User: How does a nanobody grip a site where greasy strands lie beside a polar, charged loop? The target is an SHSP domain-containing protein from Ericales.

Target sequence: MENQDKPVVVLTGTAKEGKAGLPLGTVDIGRSENAYLFRVGLPGVRRNARDLKCDIHADGRVHIEGVAGDARIVKDKSAYDMKVKQLCPSGPFTITFGLPGPVDPRLSFFNFRGDGVLEVVVLSKSP

Starting nanobody: DVQLQASGGGSVQAGGSLRLSCVASQNIDRNYFIGWYRQVPGSQRERVALIHEELKFYAGSVEGRFTISRDNAKNSIYLQMNNLKPEDSAVYYCRAIGRRTYWGQGTQVTVSS

Model: It has to bury nonpolar surface while satisfying polar groups that give up water. Structures and outcomes here are computed, with binding judged from the modelled interface rather than measured. Numbering is sequential along each chain, without an antibody scheme.

In the starting design, our first reference, binder Phe33, Leu50, His52, Phe57 and Ile97 cover a patch that includes target Leu107, Phe109, Val121 and Leu123. Binder Asn31 meets the loop at target Glu33 and Asn34.

User: What does Lys56→Leu + Ile97→Thr do?

Model: It scores below the reference. Before, Lys56 in CDR2 grazes target Asn111, and Ile97 in CDR3 rests on target Leu107. Afterwards no reliable pose emerges, and the loss cannot be assigned to either mutation.

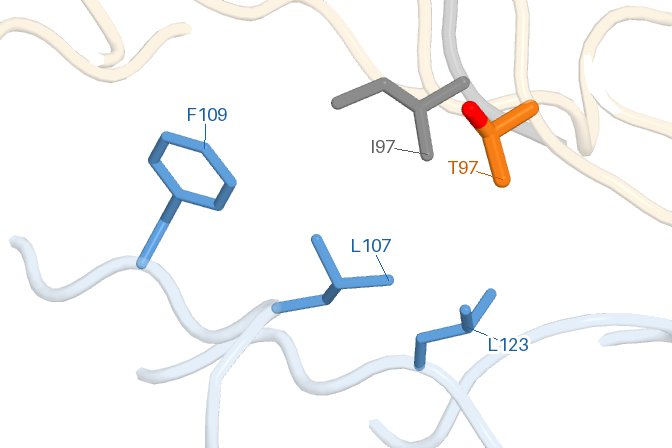
Ile97→Thr near target Leu107, Phe109 and Leu123, with the old side chain gray, the new one orange and target residues blue. The close-ups each come from a single predicted structure, whose polar contacts are dashed; the description keeps to bonds found in a majority of the models.

User: And Asn31→Asp + Glu53→Gly?

Model: This candidate scores above the reference and replaces it. In CDR1, Asn31 hydrogen-bonds to target Glu33 and, through the backbone, to Asn34. Asp31 keeps that backbone link and bonds to target Ser32, Asn34 and the backbone of Glu33 and Asn34. A carboxylate is a good acceptor, which may outweigh having Glu33's like charge nearby. Gly53 gives up a faint CDR2 touch on target Ser32, and could share the credit.

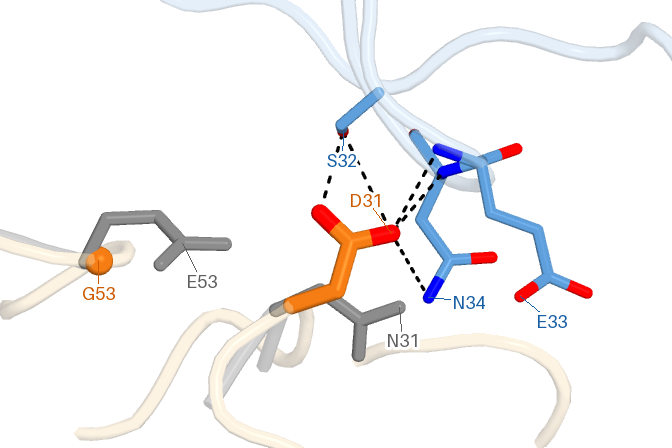
Asn31→Asp + Glu53→Gly with target Ser32, Glu33 and Asn34.

User: What about Arg99→Gln in CDR3?

Model: The result falls below the reference. Arg99 forms a salt bridge with target Glu33, whereas neutral Gln99 finds no lasting partner. Binder Asp31 also loses a hydrogen bond to target Asn34, so the positive charge may help steady the neighboring loop contacts.

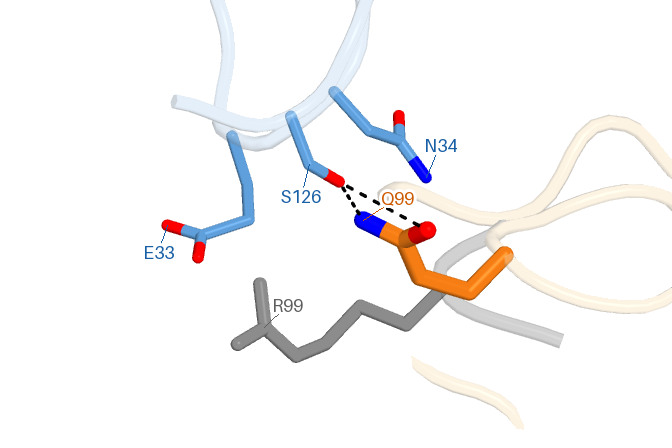
Arg99→Gln with target Glu33, Asn34 and Ser126.

User: How does Asp31→Phe + Phe33→Gly fare?

Model: It scores far below the reference. Asp31's side-chain bonds to the loop go, as does the CDR1 ring that covers target Ala35, Phe109, Val121 and Leu123. No dependable pose remains, and either loss could explain that.

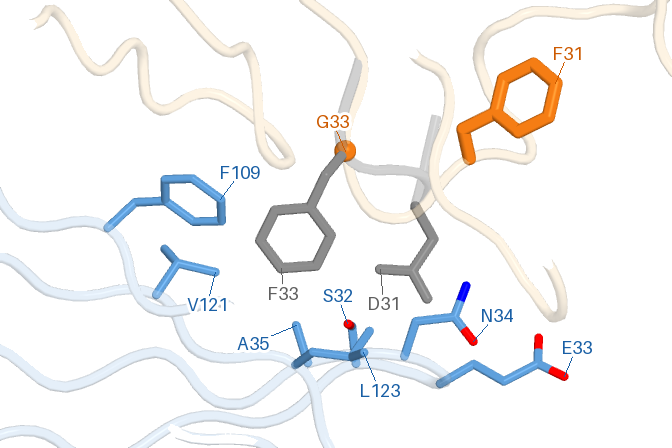
Asp31→Phe + Phe33→Gly laid onto the earlier pose, with target Ser32 to Ala35, Phe109, Val121 and Leu123.

User: And Asp31→Trp alone?

Model: That lands far below the reference, with no trustworthy pose. A bulky indole probably cannot reproduce the compact hydrogen bonding of aspartate to target Ser32, Glu33 and Asn34.

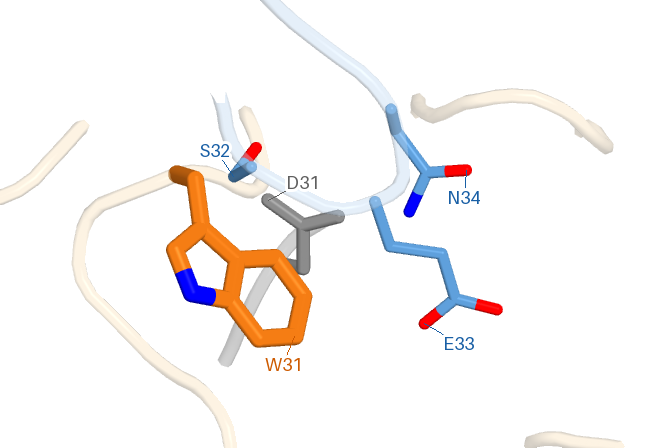
Asp31→Trp beside target Ser32, Glu33 and Asn34.

User: What happens with Arg99→Lys?

Model: Lysine scores above arginine, and this becomes the reference. The salt bridge to target Glu33 survives, and Lys99 now also packs against that residue. Its slimmer tip may fit more closely while keeping the charge that glutamine lacks.

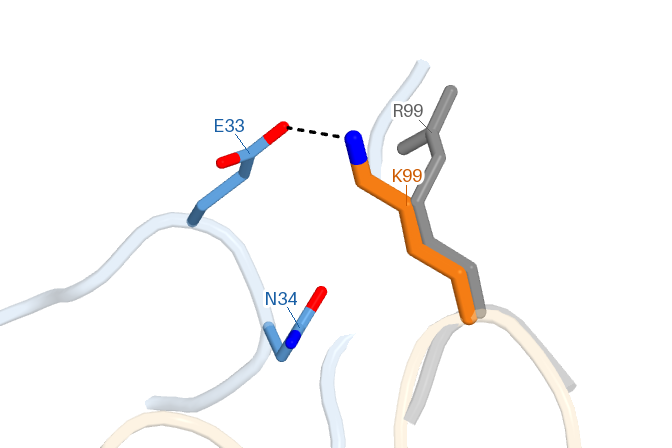
Arg99→Lys with target Glu33 and Asn34.

User: What about Tyr32→Phe + Gly98→Glu?

Model: The pair scores far below the reference. Tyr32 in CDR1 and Gly98 in CDR3 only brush target Asn34, with Gly98 also near target Leu123, yet the candidate cannot be placed with confidence. Such light contacts explain little. Glutamate might crowd the interface or restrict CDR3, but the lost hydroxyl could matter too.

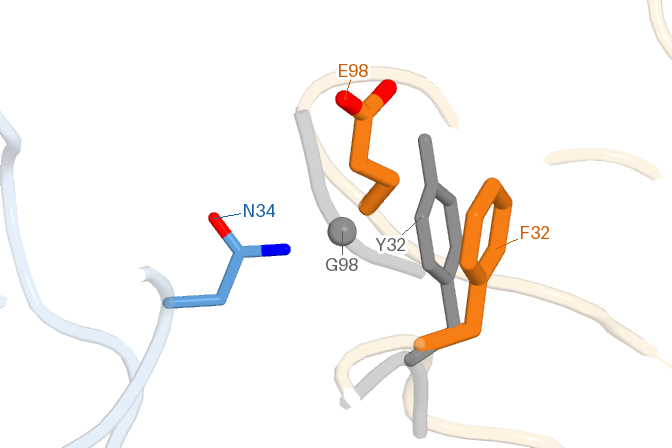
Tyr32→Phe + Gly98→Glu near target Asn34.

User: And Leu50→Thr + Phe57→Leu in CDR2?

Model: This comes in below the reference. Thr50 keeps target Phe109 and adds Leu107, but Leu57 retains only Phe109, where the ring also reaches target Phe110, Asn111 and Val121. Other binder residues gain contacts on Leu107 and Phe109, while binder Phe33 leaves Val121 and framework Arg47 loses its bond to the backbone of target Ser108. The rearranged packing seems a poorer fit, though neither mutation is isolated.

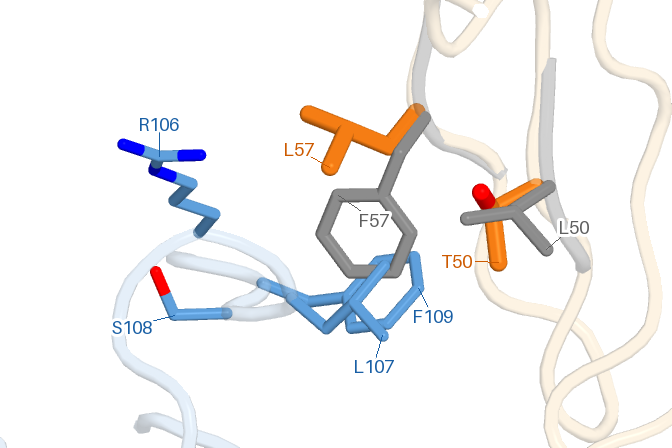
Leu50→Thr + Phe57→Leu with target Arg106, Leu107, Ser108 and Phe109, the old binder laid onto the new pose.

User: How about Leu55→Met + Arg95→Tyr?

Model: It scores far below the reference. Leu55 in CDR2 lies against target Leu37 and Glu119, while Arg95 in CDR3 hardly reaches target Leu107. The candidate has no convincing pose. Swapping a charge for a ring is the more drastic change, but the contacts do not identify the cause.

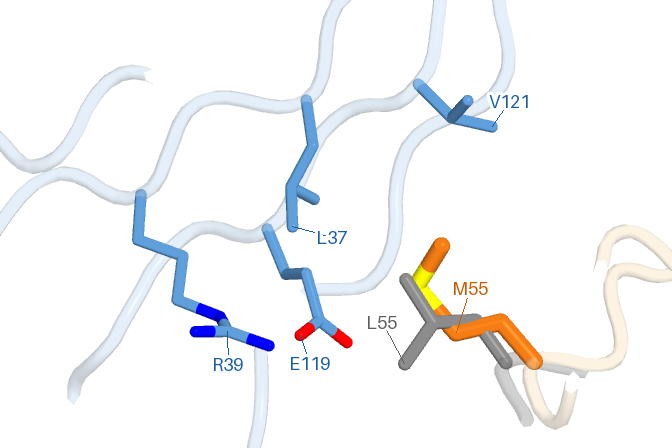
Leu55→Met with target Leu37, Arg39, Glu119 and Val121.

User: What does Asp31→His give?

Model: A score below the reference. His31 bonds to and packs against target Glu33 and keeps the backbone link to Asn34, but the bond to Ser32 and other loop bonds go. Binder His52 gains a bond to Asn34, while binder Lys99 stops packing on Glu33. Histidine appears polar enough to hold the loop, though less well than aspartate.

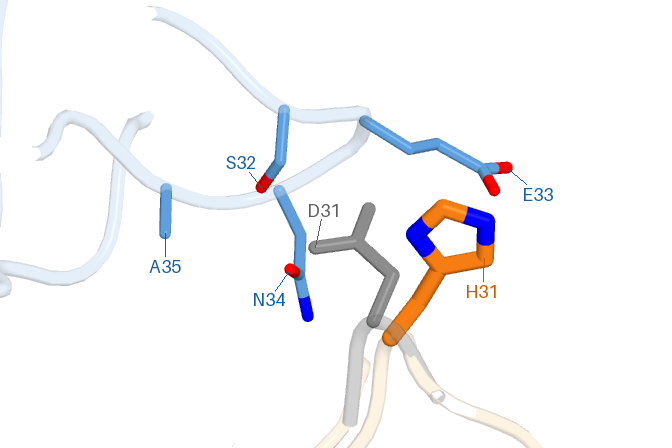
Asp31→His with target Ser32, Glu33, Asn34 and Ala35.

User: And Leu50→Pro + Leu55→Phe?

Model: These score below the reference. Pro50 still meets target Phe109, and Phe55 still meets target Leu37 and Glu119, so the contacts do not account for the drop. Proline may strain the binder's backbone, or the ring may fit less well.

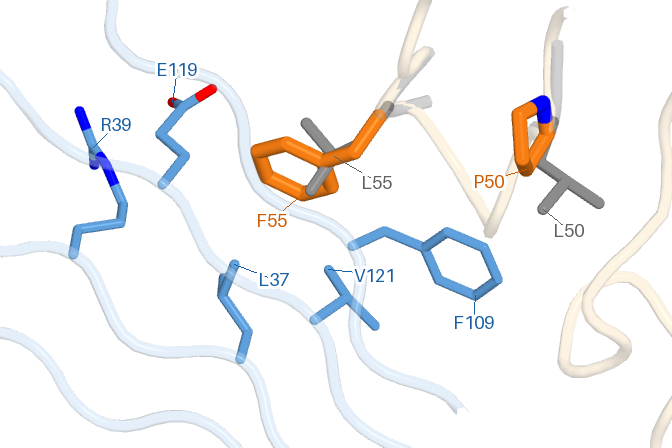
Leu50→Pro + Leu55→Phe with target Leu37, Arg39, Phe109, Glu119 and Val121.

User: What about Asp31→Phe + Lys99→Leu?

Model: The candidate scores below the reference. Both polar links to the loop around target Glu33 disappear, and the nanobody docks differently. Phe31 has no stable partner, and Leu99 leans on target Glu119. Two greasy side chains presumably offer that loop too little.

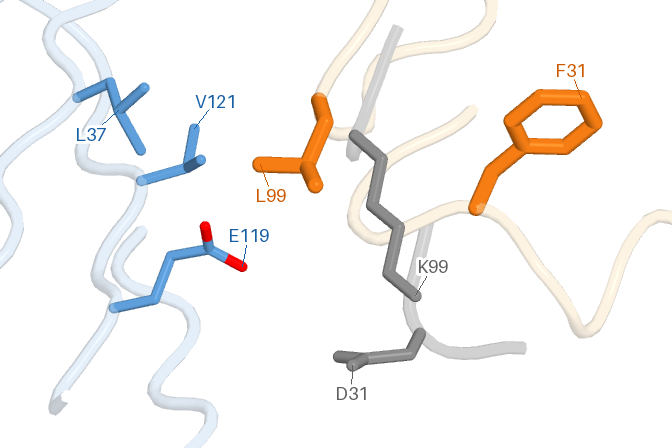
Asp31→Phe + Lys99→Leu with target Leu37, Glu119 and Val121, the old binder laid onto the new pose.

User: How does His52→Ser fare?

Model: It scores far below the reference. His52 in CDR2 sits against target Val121, and with serine no credible pose is found. The small side chain may leave a gap or stop supporting CDR2.

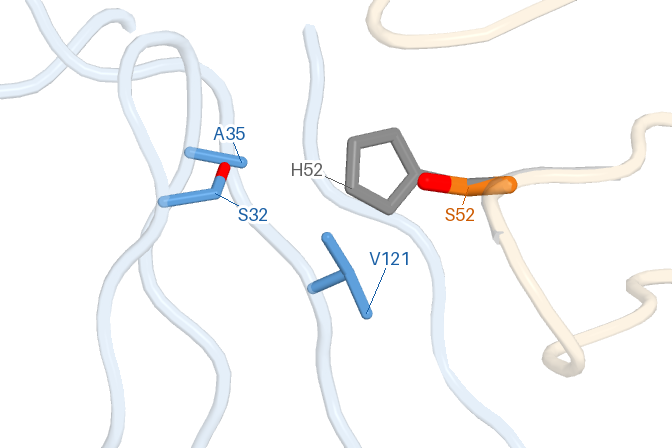
His52→Ser laid onto the earlier pose, with target Ser32, Ala35 and Val121.

User: And Asp31→Phe + Gly98→Asn?

Model: That pair falls far below the reference, and its placement is uncertain. Phenylalanine cannot make aspartate's side-chain bonds to the target loop, and asparagine adds bulk where glycine skims target Asn34 and Leu123. Both could contribute.

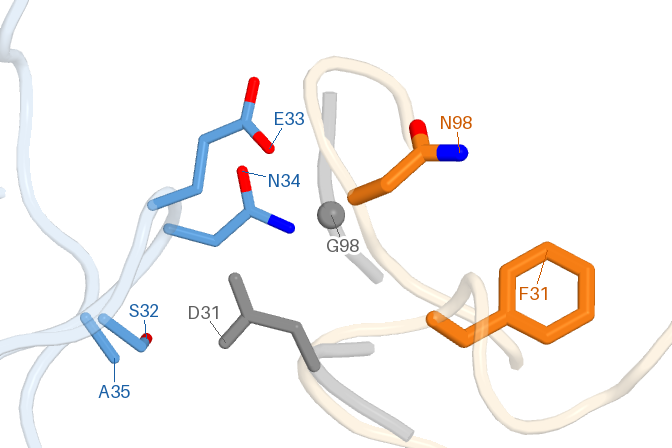
Asp31→Phe + Gly98→Asn laid onto the earlier pose, with target Ser32, Glu33, Asn34 and Ala35.

User: What about His52→Ser + Leu55→Pro?

Model: This scores far below the reference, without a reliable pose. It replaces the side chains resting on target Val121, Leu37 and Glu119. Serine alone already causes a large drop, so proline's effect is unclear, beyond providing no rescue.

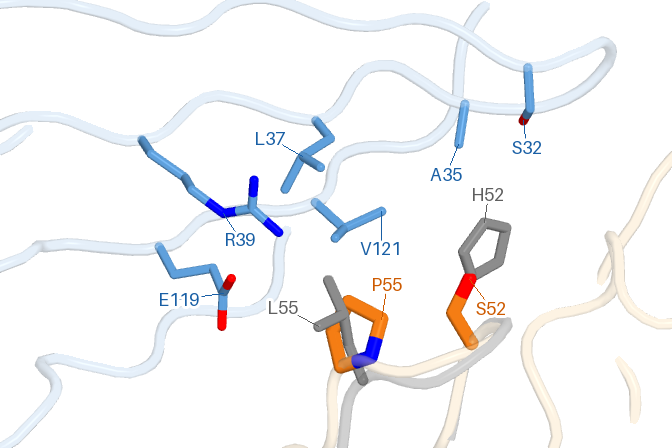
His52→Ser + Leu55→Pro laid onto the earlier pose, with target Ser32, Ala35, Leu37, Arg39, Glu119 and Val121.

User: And His52→Ile?

Model: Isoleucine scores far below histidine, leaving the pose unresolved. Nonpolar bulk might seem suited to target Val121, but taken with serine, the result suggests that this position depends on histidine's flat shape or polar nitrogens.

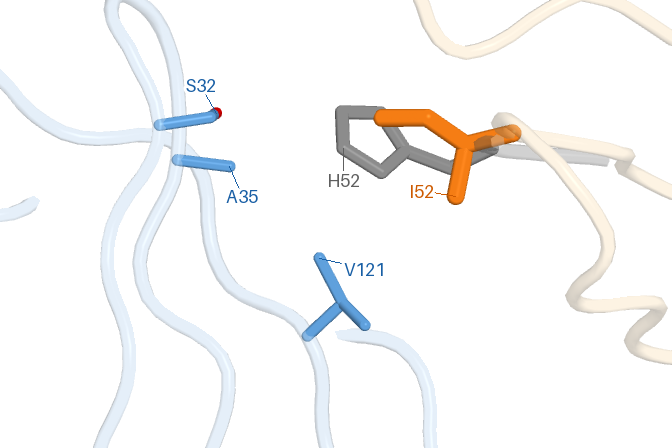
His52→Ile laid onto the earlier pose, with target Ser32, Ala35 and Val121.

User: What does Phe57→His + Ile97→Thr do?

Model: It scores above the reference and is carried forward. His57 keeps only target Phe109 from phenylalanine's wider footprint, while Thr97 holds target Leu107 and adds Leu123. Binder Phe33 trades Val121 for target Leu107 and Val122, and binder Leu50 gains Leu107. Binder Arg47 leaves target Ser108 and Phe109.

The nanobody may settle better toward Leu107 and Leu123, although a partly similar shift accompanies the loss with Leu50→Thr + Phe57→Leu. Thr97 also appears in the lower-scoring pair with Lys56→Leu, so neither mutation earns the credit alone.

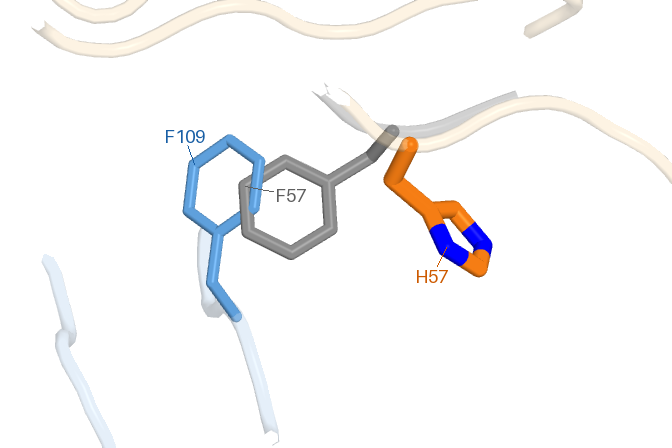
Phe57→His with target Phe109, the old binder laid onto the new pose.

User: Which design is best overall?

Model: The one carrying Asn31→Asp + Glu53→Gly + Phe57→His + Ile97→Thr + Arg99→Lys. It scores far above the start, and its interface is predicted with moderate confidence.

Final sequence: DVQLQASGGGSVQAGGSLRLSCVASQNIDRDYFIGWYRQVPGSQRERVALIHGELKHYAGSVEGRFTISRDNAKNSIYLQMNNLKPEDSAVYYCRATGKRTYWGQGTQVTVSS

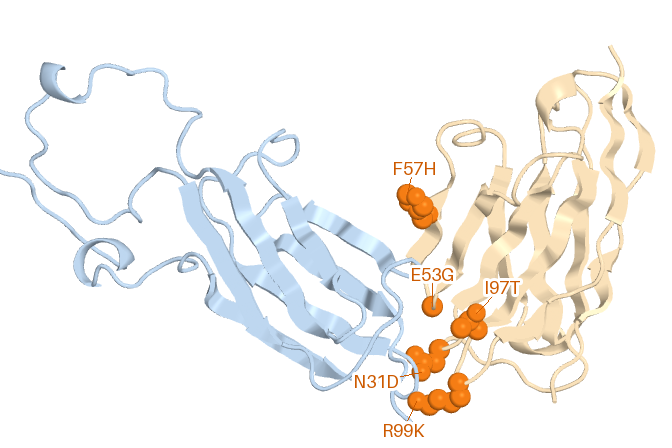
The whole final complex, with the target pale blue, the binder pale orange and side chains that differ from the start as orange spheres.

User: So what does this target want from a binder?

Model: At the loop from target Ser32 to Asn34, the predictions favor a small hydrogen-bond acceptor, aspartate, at binder position 31. At binder position 99 they favor a positive side chain, lysine over arginine. In the final model, Lys99 packs on target Glu33 and bonds to the backbone of Glu33 and Ser126, though it no longer shows the salt bridge and lies near the like charge of target Arg31.

On the greasy patch, they favor an aromatic binder Phe33 spanning target Ala35, Leu107, Phe109, Val122 and Leu123. Binder Leu50, His52, Leu55 and His57 gather around Phe109, compact Thr97 meets Leu107 and Leu123, and binder Arg47 bonds to the backbone of target Arg106.

They disfavor large rings at binder position 31, an uncharged residue at 99, and serine or isoleucine in place of His52. Replacing binder Gly98 or stripping the ring from Phe33 also looks risky, though that evidence comes only from paired mutations.